# Shaping a nanobody against small, acid-soluble spore protein I

An arginine projects from a helix of small, acid-soluble spore protein I from Paenibacillaceae, offering a binder a charged tip for hydrogen bonds and a long stem for rings to lean against. Around it lie hydrophobic side chains, a few acidic ones and the protein's N-terminal tail.

The target sequence is: MNITLREAIIQRVTDKNDDELTGIIEDSVGGAEQVLPGLGVLFEIIWQHSEKSAQSQMVTALKEHLA

The starting nanobody is: QVQLVESGGGLVQAGGSLRLSCAASGNIFSIYNAGWYRQTPGSQRELVATIGGILYFRAGNTNYVDSVKGRFTISGDNAKNTVYLQMSSLKPEDTAVYYCNLQAFPSPYERLQNYWGQGTQVTVSS

Co-folded model of the target and the binder:
Amino acid sequence: MNITLREAIIQRVTDKNDDELTGIIEDSVGGAEQVLPGLGVLFEIIWQHSEKSAQSQMVTALKEHLA
Amino acid sequence: QVQLVESGGGLVQAGGSLRLSCAASGNIFSIYNAGWYRQTPGSQRELVATIGGILYFRAGNTNYVDSVKGRFTISGDNAKNTVYLQMSSLKPEDTAVYYCNLQAFPSPYERLQNYWGQGTQVTVSS
């Protein structure tokens, strides 16, 4: 299979239901540094398909926990 | 250059156990899939077990050939770039050369690569 890292991450989560996607995210949070690109790709997809109000809430949550 | 080194094979009596290890040397950024295959002389290489990685090794992301279900367990250690096969209740029919396979990214900017080990002999006597 001749795929990029981004394509491999997307392929891993294709056809997953809500509970499975939630589990993948939760298992990856706080894990080894090798999973960070996967979380990044998932966040990118979520961001690109969220409304502006949801995006603003995500930024607020991020900002409140950086300090 | 990535090389895979299998270990843990040998001679064991029927009903016994062995643990195979496959360690990757060289630069590996992320493992997409890992697996164990086996081959007897005159036959094609047969899938034994696989485990999926990338978003961390998950317990539910494993597959086994029917003949080993309940007896063999595949697992992985991302920190060591190592994959294991715990073999229990061994039968003479499990006698074969066992090969490790990794599908992995050597860096985040390269395409998926496929790596094979040289094999380790498992012999199960009755």
């Amino acid at each position: 299979m001749n795929i990029t890292l981004r394509e491999a991450i997307i392929q891993r989560v294709t056809d997953k239901n809500d509970d499975e996607l939630t589990g993948i995210i939760e298992d990856s949070v706080g894990g080894a540094e090798q999973v960070l690109p996967g979380l990044g790709v998932l966040f990118e997809i979520i961001w690109q398909h969220s409304e502006k109000s949801a995006q603003s809430q995500m930024v607020t949550a991020l900002k409140e926990h950086l300090a | 250059q990535v090389q895979l080194v299998e270990s843990g094979g040998g001679l064991v009596q029927a009903g016994g156990s062995l643990r195979l290890s496959c360690a990757a040397s060289g630069n590996i950024f992320s493992i997409y899939n890992a697996g164990w295959y086996r081959q007897t002389p005159g036959s094609q290489r047969e899938l034994v077990a696989t485990i999926g990685g990338i978003l961390y090794f998950r317990a539910g992301n494993t597959n086994y050939v029917d003949s080993v279900k309940g007896r063999f367990t595949i697992s992985g250690d991302n920190a060591k770039n190592t994959v294991y096969l715990q073999m229990s209740s061994l039968k003479p029919e499990d006698t074969a050369v066992y090969y490790c396979n990794l599908q992995a990214f050597p860096s985040p900017y390269e395409r998926l690569q496929n790596y094979w080990g040289q094999g380790t002999q498992v012999t199960v006597s009755s």

Residues are numbered sequentially along each chain, not by an antibody scheme. Every structure and binding effect described here is a computed prediction, and none has been measured in an experiment. Each mutant is made from the reference, the best design so far, and compared with it.

## Around Arg12 and the N-terminal tail

The binder's Gly53, in CDR2, grazes the target's Arg12, while its Leu112, in CDR3, rests on target Ile3 and pairs backbones with it. What happens with alanine in place of Gly53 and phenylalanine in place of Leu112?

The pair is predicted to weaken binding sharply, and the starting design remains the reference. No reliable arrangement of the complex emerges. Added bulk may be responsible, but neither mutation can be singled out.

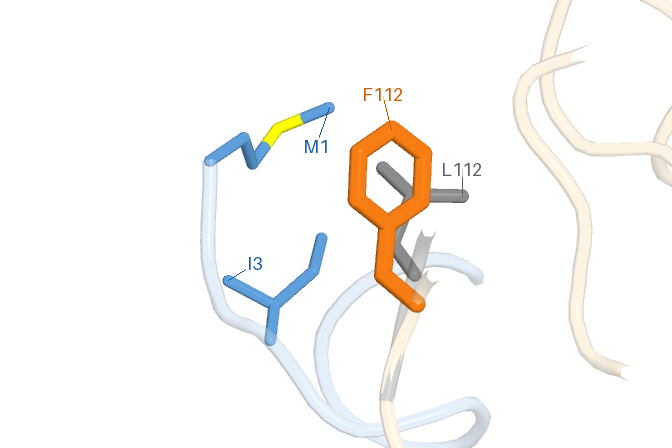
Phenylalanine in place of Leu112 near target Met1 and Ile3, with the old side chain gray, the new one orange and target residues blue. In every panel, a dashed line is a polar contact in that particular model; the text follows the consensus of the predictions, so the two can differ.

Ser30 in CDR1 only brushes the target's Gln34, as Gly52 in CDR2 does its Arg12. What about isoleucine in place of Ser30 and tryptophan in place of Gly52?

Predicted binding is about the same, so the reference stays. The isoleucine meets target Leu5 and Gln34, and the tryptophan lies against Arg12. Binder Leu55 reaches target Leu42, but binder Arg58 leaves target Ile24, so gains and costs may cancel.

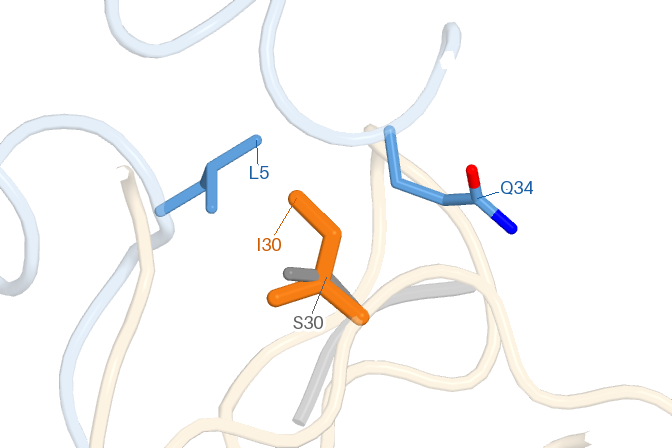
Isoleucine in place of Ser30, with target Leu5 and Gln34.

## Along the first helix

Phe105 in CDR3 sits against the target's Thr4, Leu5 and Ala8. How does arginine fare in place of Phe105?

It is predicted to weaken binding greatly, and the nanobody can no longer be placed with confidence. A charged group probably suits this largely nonpolar patch poorly.

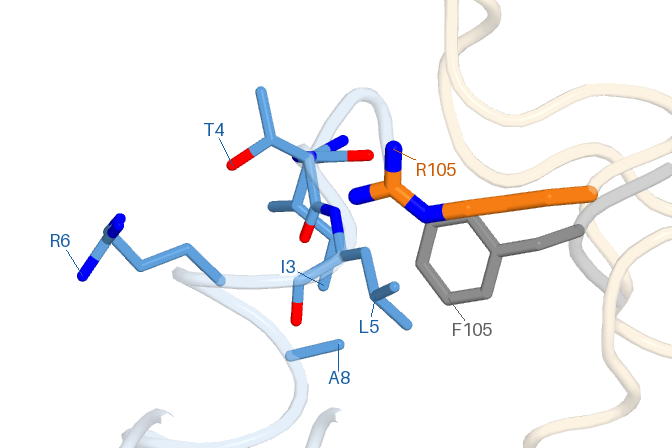
Arginine in place of Phe105, laid onto the reference's pose, with target Thr4, Leu5, Arg6 and Ala8.

Tyr32 in CDR1 touches the target's Met1, Ile3, Ala8 and Arg12, with a hydrogen bond to Gln11 and a backbone one to Arg12. Pro108 in CDR3 skims target Leu5. What follows from tryptophan in place of Tyr32 and tyrosine in place of Pro108?

Together they are predicted to weaken binding. The new tyrosine covers target Leu5 and Pro37, and binder Arg58 settles against target Asp27, but the tryptophan loses Ile3 and the bond to Gln11. Those losses may outweigh the gains, though either mutation could be at fault.

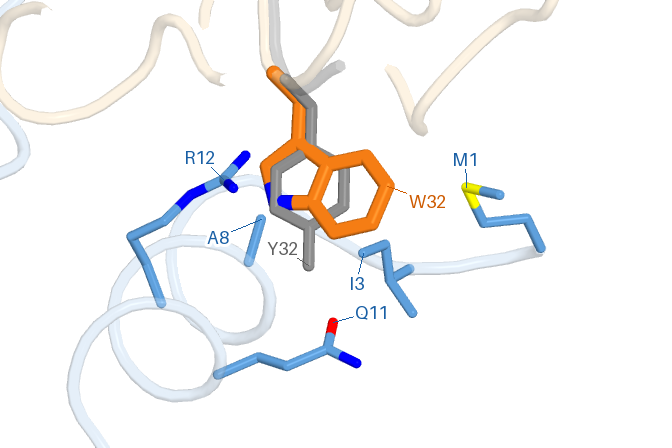
Tryptophan in place of Tyr32, with target Met1, Ile3, Ala8, Gln11 and Arg12.

Given that the proline hardly reaches target Leu5, what does arginine in place of Pro108 do?

This mutant is also predicted to weaken binding. The arginine engages Leu5 no better, and binder Asn33 loses its hydrogen bond to target Arg12. Proline's rigid backbone may help hold CDR3 in shape.

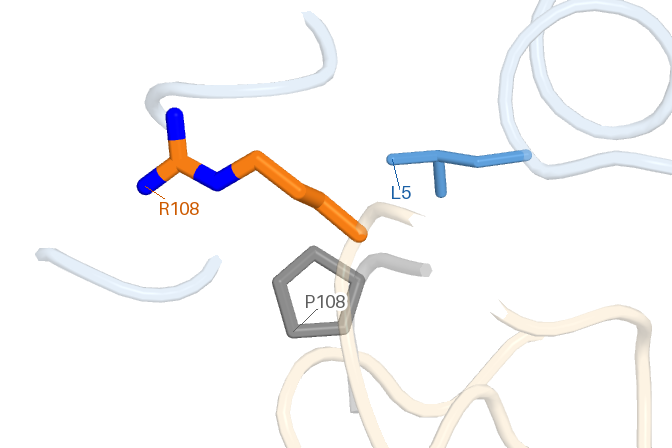
Arginine in place of Pro108, with target Leu5.

Binder Gly53 has no side chain and only a glancing contact with target Arg12. What comes of tryptophan in place of Gly53?

Binding is predicted to stay essentially unchanged, and the mutation is not kept. The residue makes a backbone hydrogen bond to Arg12, and binder Leu55 picks up target Ile9. The ring itself finds no steady partner, which may be why it adds nothing.

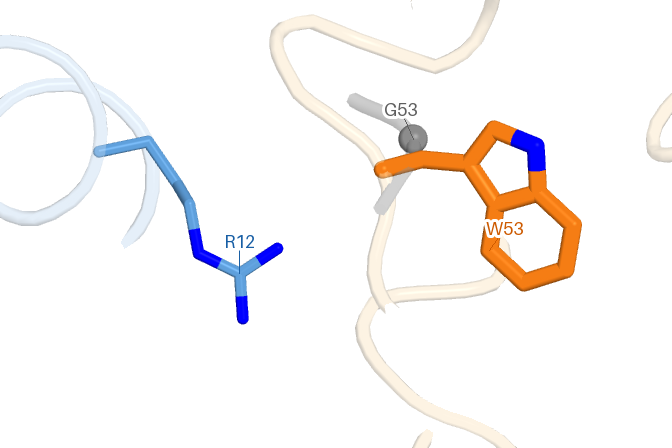
Tryptophan in place of Gly53, with target Arg12.

## The CDR3 and CDR2 sides of the site

Binder Leu112 holds target Ile3 through both nonpolar contact and a bond between backbones. What if threonine stands in place of Leu112?

The exchange is predicted to weaken binding. The backbone pairing survives and threonine adds a hydrogen bond to Ile3's backbone, but the nonpolar contact goes, as does that of binder Arg58 with target Ile24. Binder Gln103 bonds to the backbone of target Met1, and binder Arg111 leans on target Asn2 and Thr4. These gains apparently cannot replace hydrophobic burial.

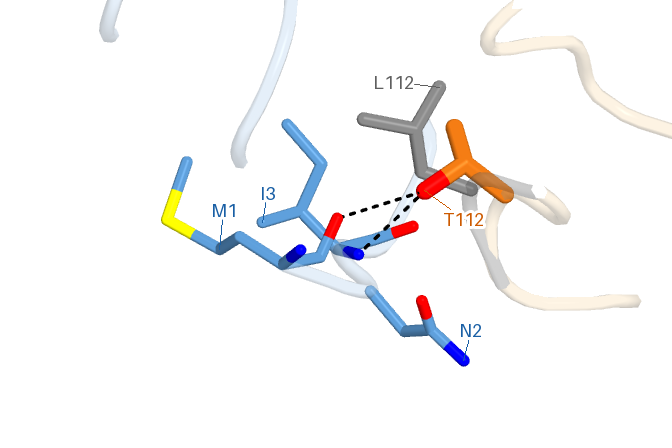
Threonine in place of Leu112, with target Met1, Asn2 and Ile3.

Tyrosine in place of Phe105 adds just a hydroxyl to the binder's ring over target Thr4, Leu5 and Ala8. Does that matter?

It is predicted to weaken binding severely, leaving no trustworthy picture of the complex. The patch may have neither room nor a partner for the hydroxyl.

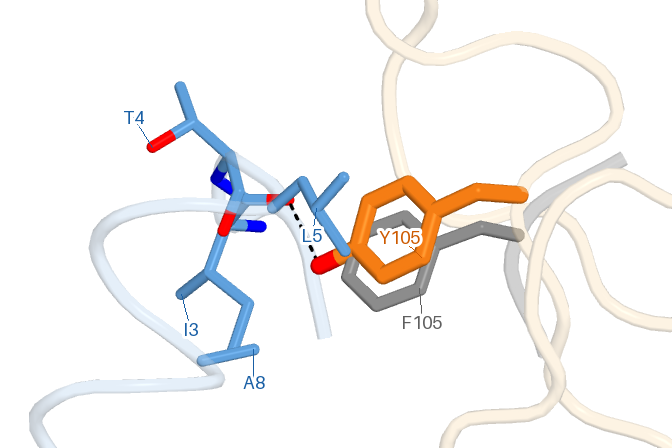
Tyrosine in place of Phe105, with target Ile3, Thr4, Leu5 and Ala8.

Binder Gly53 lies just within reach of the target's positively charged Arg12. What should we expect from glutamate in place of Gly53?

The prediction is weaker binding. No salt bridge forms, and binder Phe57 replaces binder Arg58 against target Ile24. Since tryptophan is tolerated here, an unpaired charge is a likelier cause than size.

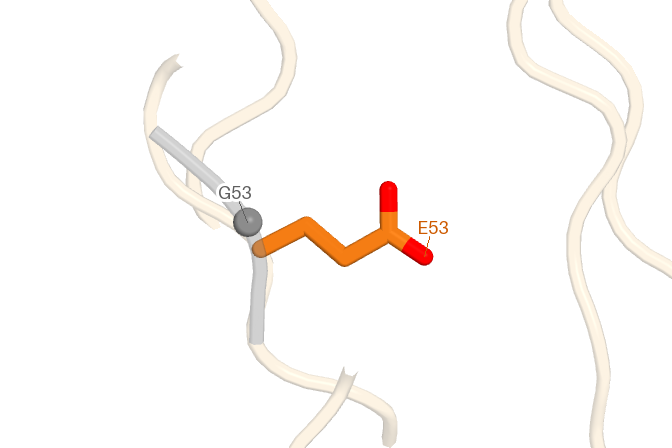
Glutamate in place of Gly53, with no target residue close enough to be drawn.

Leucine in place of Phe105 keeps a hydrophobic binder side chain facing target Thr4, Leu5 and Ala8. How does it compare?

Leucine is predicted to weaken binding, though less than arginine or tyrosine. The docking is again uncertain, so we can only infer that it supplies part of the surface the flat ring provides.

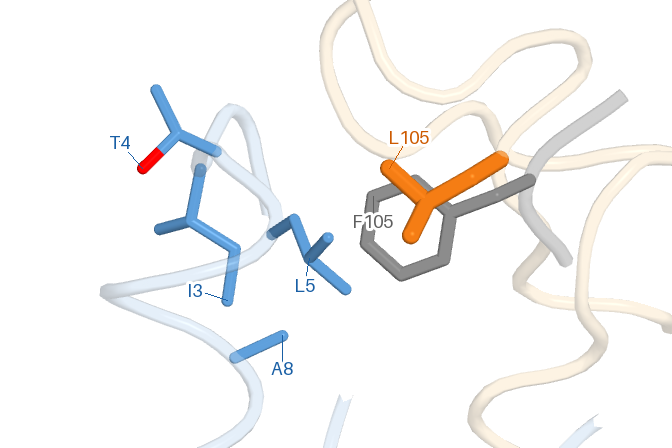
Leucine in place of Phe105, with target Ile3, Thr4, Leu5 and Ala8.

Tyr56 in CDR2 lightly touches target Val35, while Arg111 in CDR3 bonds to the backbone of target Asn2 and lies along Ile3. What results from alanine in place of Tyr56 and glutamate in place of Arg111?

The combination is predicted to weaken binding. The alanine nestles against target Asp27 and Ser28, with a backbone bond to the latter, and the glutamate touches and bonds to Asn2 but leaves Ile3. Binder Ile54, Leu55 and Arg58 gain target Ala8, Leu42 and Gly23, respectively. The altered hold on the tail may cost more than all this, but the pair cannot establish that.

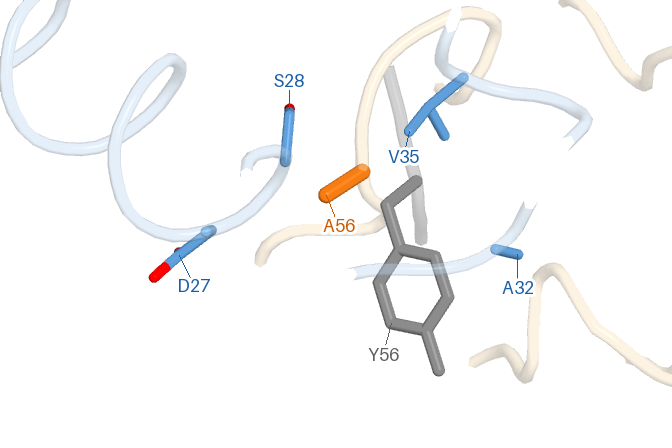
Alanine in place of Tyr56, with target Asp27, Ser28, Ala32 and Val35.

Leu55 in CDR2 fits against the target's Ile24 and Gly38. What is the effect of threonine in place of Leu55?

Binding is predicted to weaken. Threonine keeps no lasting contact with the target, probably because it is too short and too polar for this hydrophobic surface.

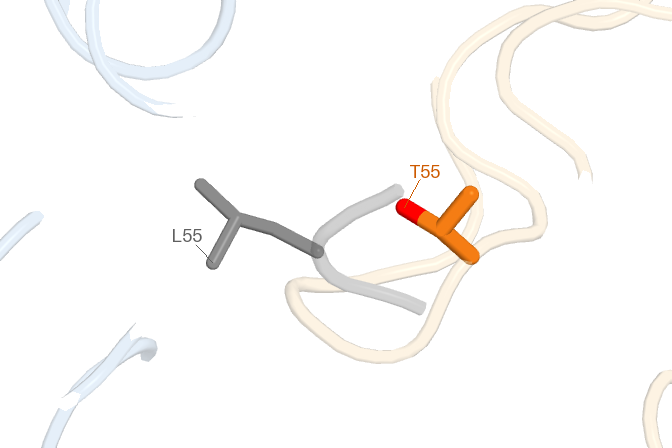
Threonine in place of Leu55, with the old binder laid onto the new pose and no target residue near enough to draw.

## From the target's Asn2 to Gln11

Recall that binder Tyr32 spans the target from Met1 to Arg12 and hydrogen-bonds to Gln11. What does tryptophan in place of Tyr32 do alone?

By itself it is predicted to weaken binding. It keeps the nonpolar contacts and the backbone bond to Arg12, but now merely rests against Gln11. Both mutants with this tryptophan lose that hydrogen bond, suggesting that the tyrosine hydroxyl matters.

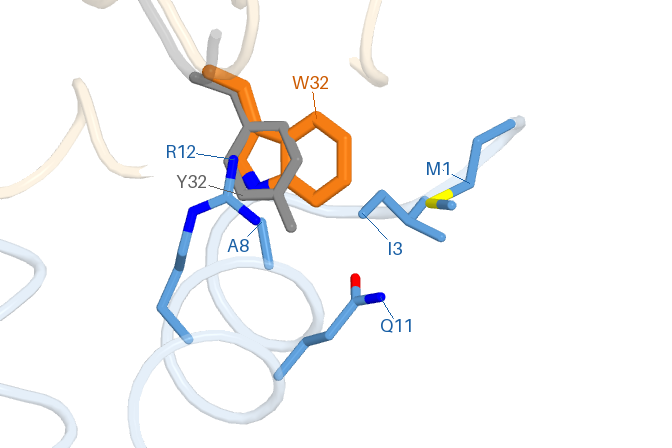
Tryptophan in place of Tyr32, beside target Met1, Ile3, Ala8, Gln11 and Arg12.

And what of glutamate alone in place of Arg111, the binder residue that holds target Ile3 and the backbone of Asn2?

This too is predicted to weaken binding. Glutamate again touches and bonds to Asn2 while giving up its backbone and Ile3. Arginine's reach and ability to donate hydrogen bonds seem better matched to the tail.

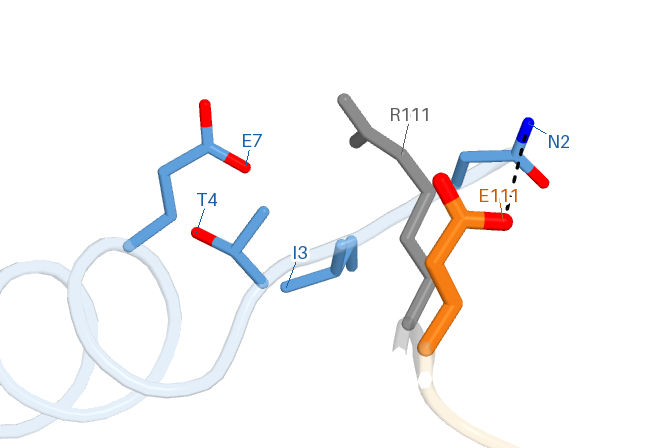
Glutamate in place of Arg111, with target Asn2, Ile3, Thr4 and Glu7.

Valine is compact, branched and nonpolar. How does it do in place of the binder's Phe105, against target Thr4, Leu5 and Ala8?

A large weakening of binding is predicted, with no dependable placement of the nanobody. Taken with the other substitutions here, this suggests that the patch favors a large, flat, wholly nonpolar side chain.

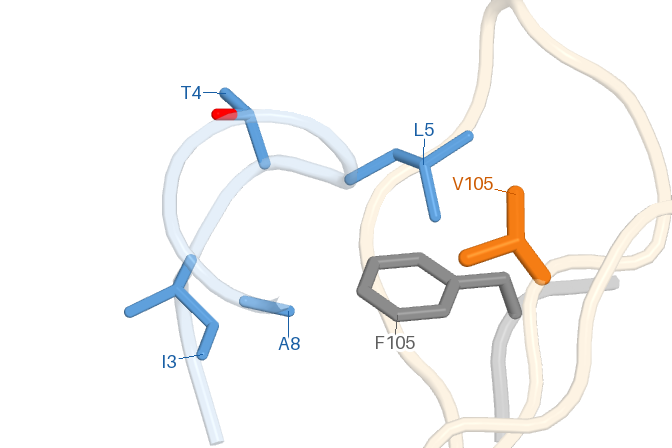
Valine in place of Phe105, with target Ile3, Thr4, Leu5 and Ala8.

## The helical surface around Ile24

The reference is still the starting design, whose Phe57 in CDR2 has no consistent contact with the target. What does tyrosine in place of Phe57 bring?

It is predicted to strengthen binding, and this mutant becomes the reference. The ring lies along target Glu20, Gly23 and Ile24, while binder Arg58 leaves Ile24. Binder Leu55 gains target Leu42, and binder Tyr56 meets target Ser28 and makes a backbone bond to it. The new hydroxyl shows no hydrogen bond to the target, so the benefit may come from how the whole loop settles.

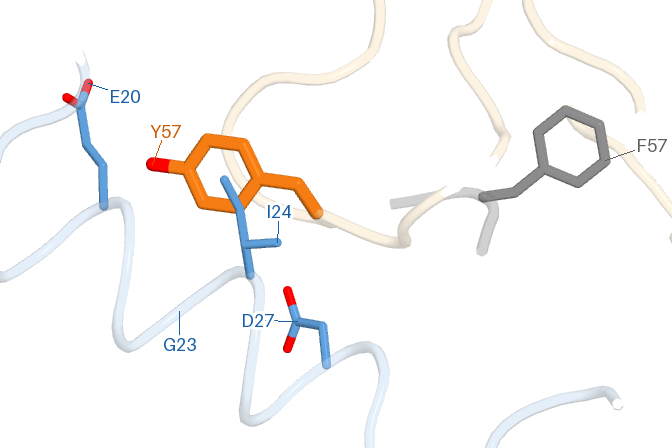
Tyrosine in place of Phe57, with the old binder laid onto the new pose, beside target Glu20, Gly23, Ile24 and Asp27.

In this reference, binder Ser30 and Gly52 still only skim target Gln34 and Arg12. What do isoleucine in place of Ser30 and tryptophan in place of Gly52 do here?

Now the pair is predicted to strengthen binding, and both are carried forward. The isoleucine covers target Leu5 and Pro37, the tryptophan spans Arg12, Lys16 and Ile24, and binder Arg111 leans on target Asn2. Binder Phe29 gives up target Pro37, and binder Tyr32 loses target Met1 and its bond to Gln11. The same pair was neutral before, so Tyr57 plausibly seats CDR2 where the tryptophan reaches more surface, although each mutation's share is unknown.

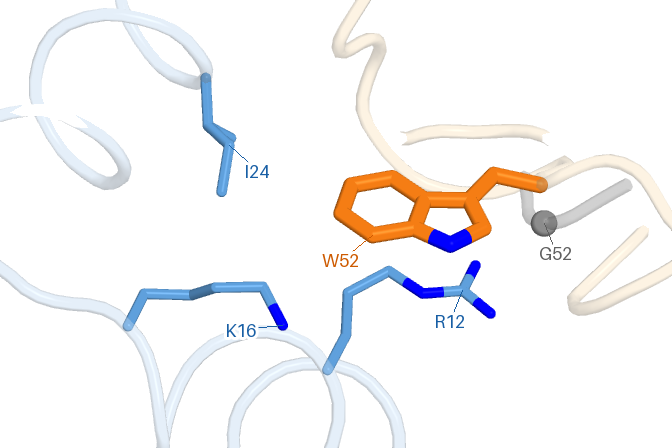
Tryptophan in place of Gly52, with target Arg12, Lys16 and Ile24.

Binder Leu55 now touches target Ile24, Gly38 and Leu42. What happens with phenylalanine in place of Leu55?

The mutation is predicted to strengthen binding and is kept. The ring retains those partners and adds target Ile9, Arg12, Val13 and Leu39, while binder Gly53 gains a backbone bond to Arg12. It appears to fill a hydrophobic pocket that leucine partly occupies and threonine misses.

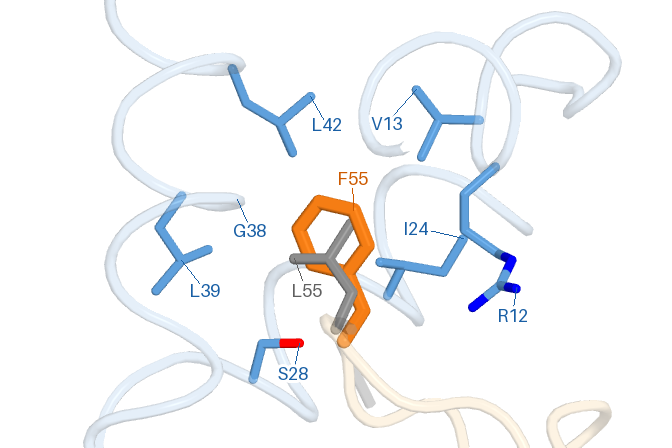
Phenylalanine in place of Leu55, with target Arg12, Val13, Ile24, Gly38, Leu39 and Leu42.

## The whole interface

The best design carries Ile30, Trp52, Phe55 and Tyr57. Its interface is modelled with confidence, and it is predicted to bind far more strongly than the starting nanobody.

Its sequence is: QVQLVESGGGLVQAGGSLRLSCAASGNIFIIYNAGWYRQTPGSQRELVATIWGIFYYRAGNTNYVDSVKGRFTISGDNAKNTVYLQMSSLKPEDTAVYYCNLQAFPSPYERLQNYWGQGTQVTVSS

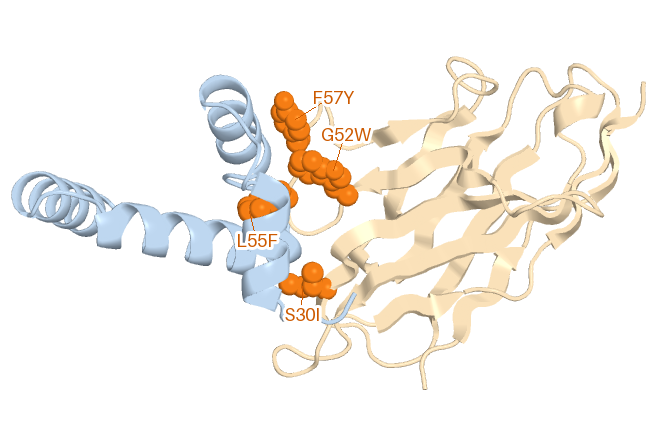
The final complex, with the target pale blue, the binder pale orange and side chains that differ from the start as orange spheres.

What, then, does this target want? Among its helices, the predictions favor an aromatic CDR2: phenylalanine at binder position 55 for the hydrophobic pocket and tyrosine at 57 beside target Ile24. With that tyrosine present, they favor tryptophan at 52 together with isoleucine at 30 in CDR1. Polar contacts surround this core, with binder Asn33 bonding to target Arg12, binder Tyr56 to target Ser28 and Gln34, and binder Arg58 forming a salt bridge with target Asp27.

Along the first helix and tail, the predictions favor keeping the binder's Phe105 above all, along with Tyr32, rigid Pro108, long, hydrogen-donating Arg111 and hydrophobic Leu112. They disfavor smaller or more polar side chains at 105, threonine at 55 or 112, glutamate at 53 or 111, arginine at 108 and tryptophan at 32.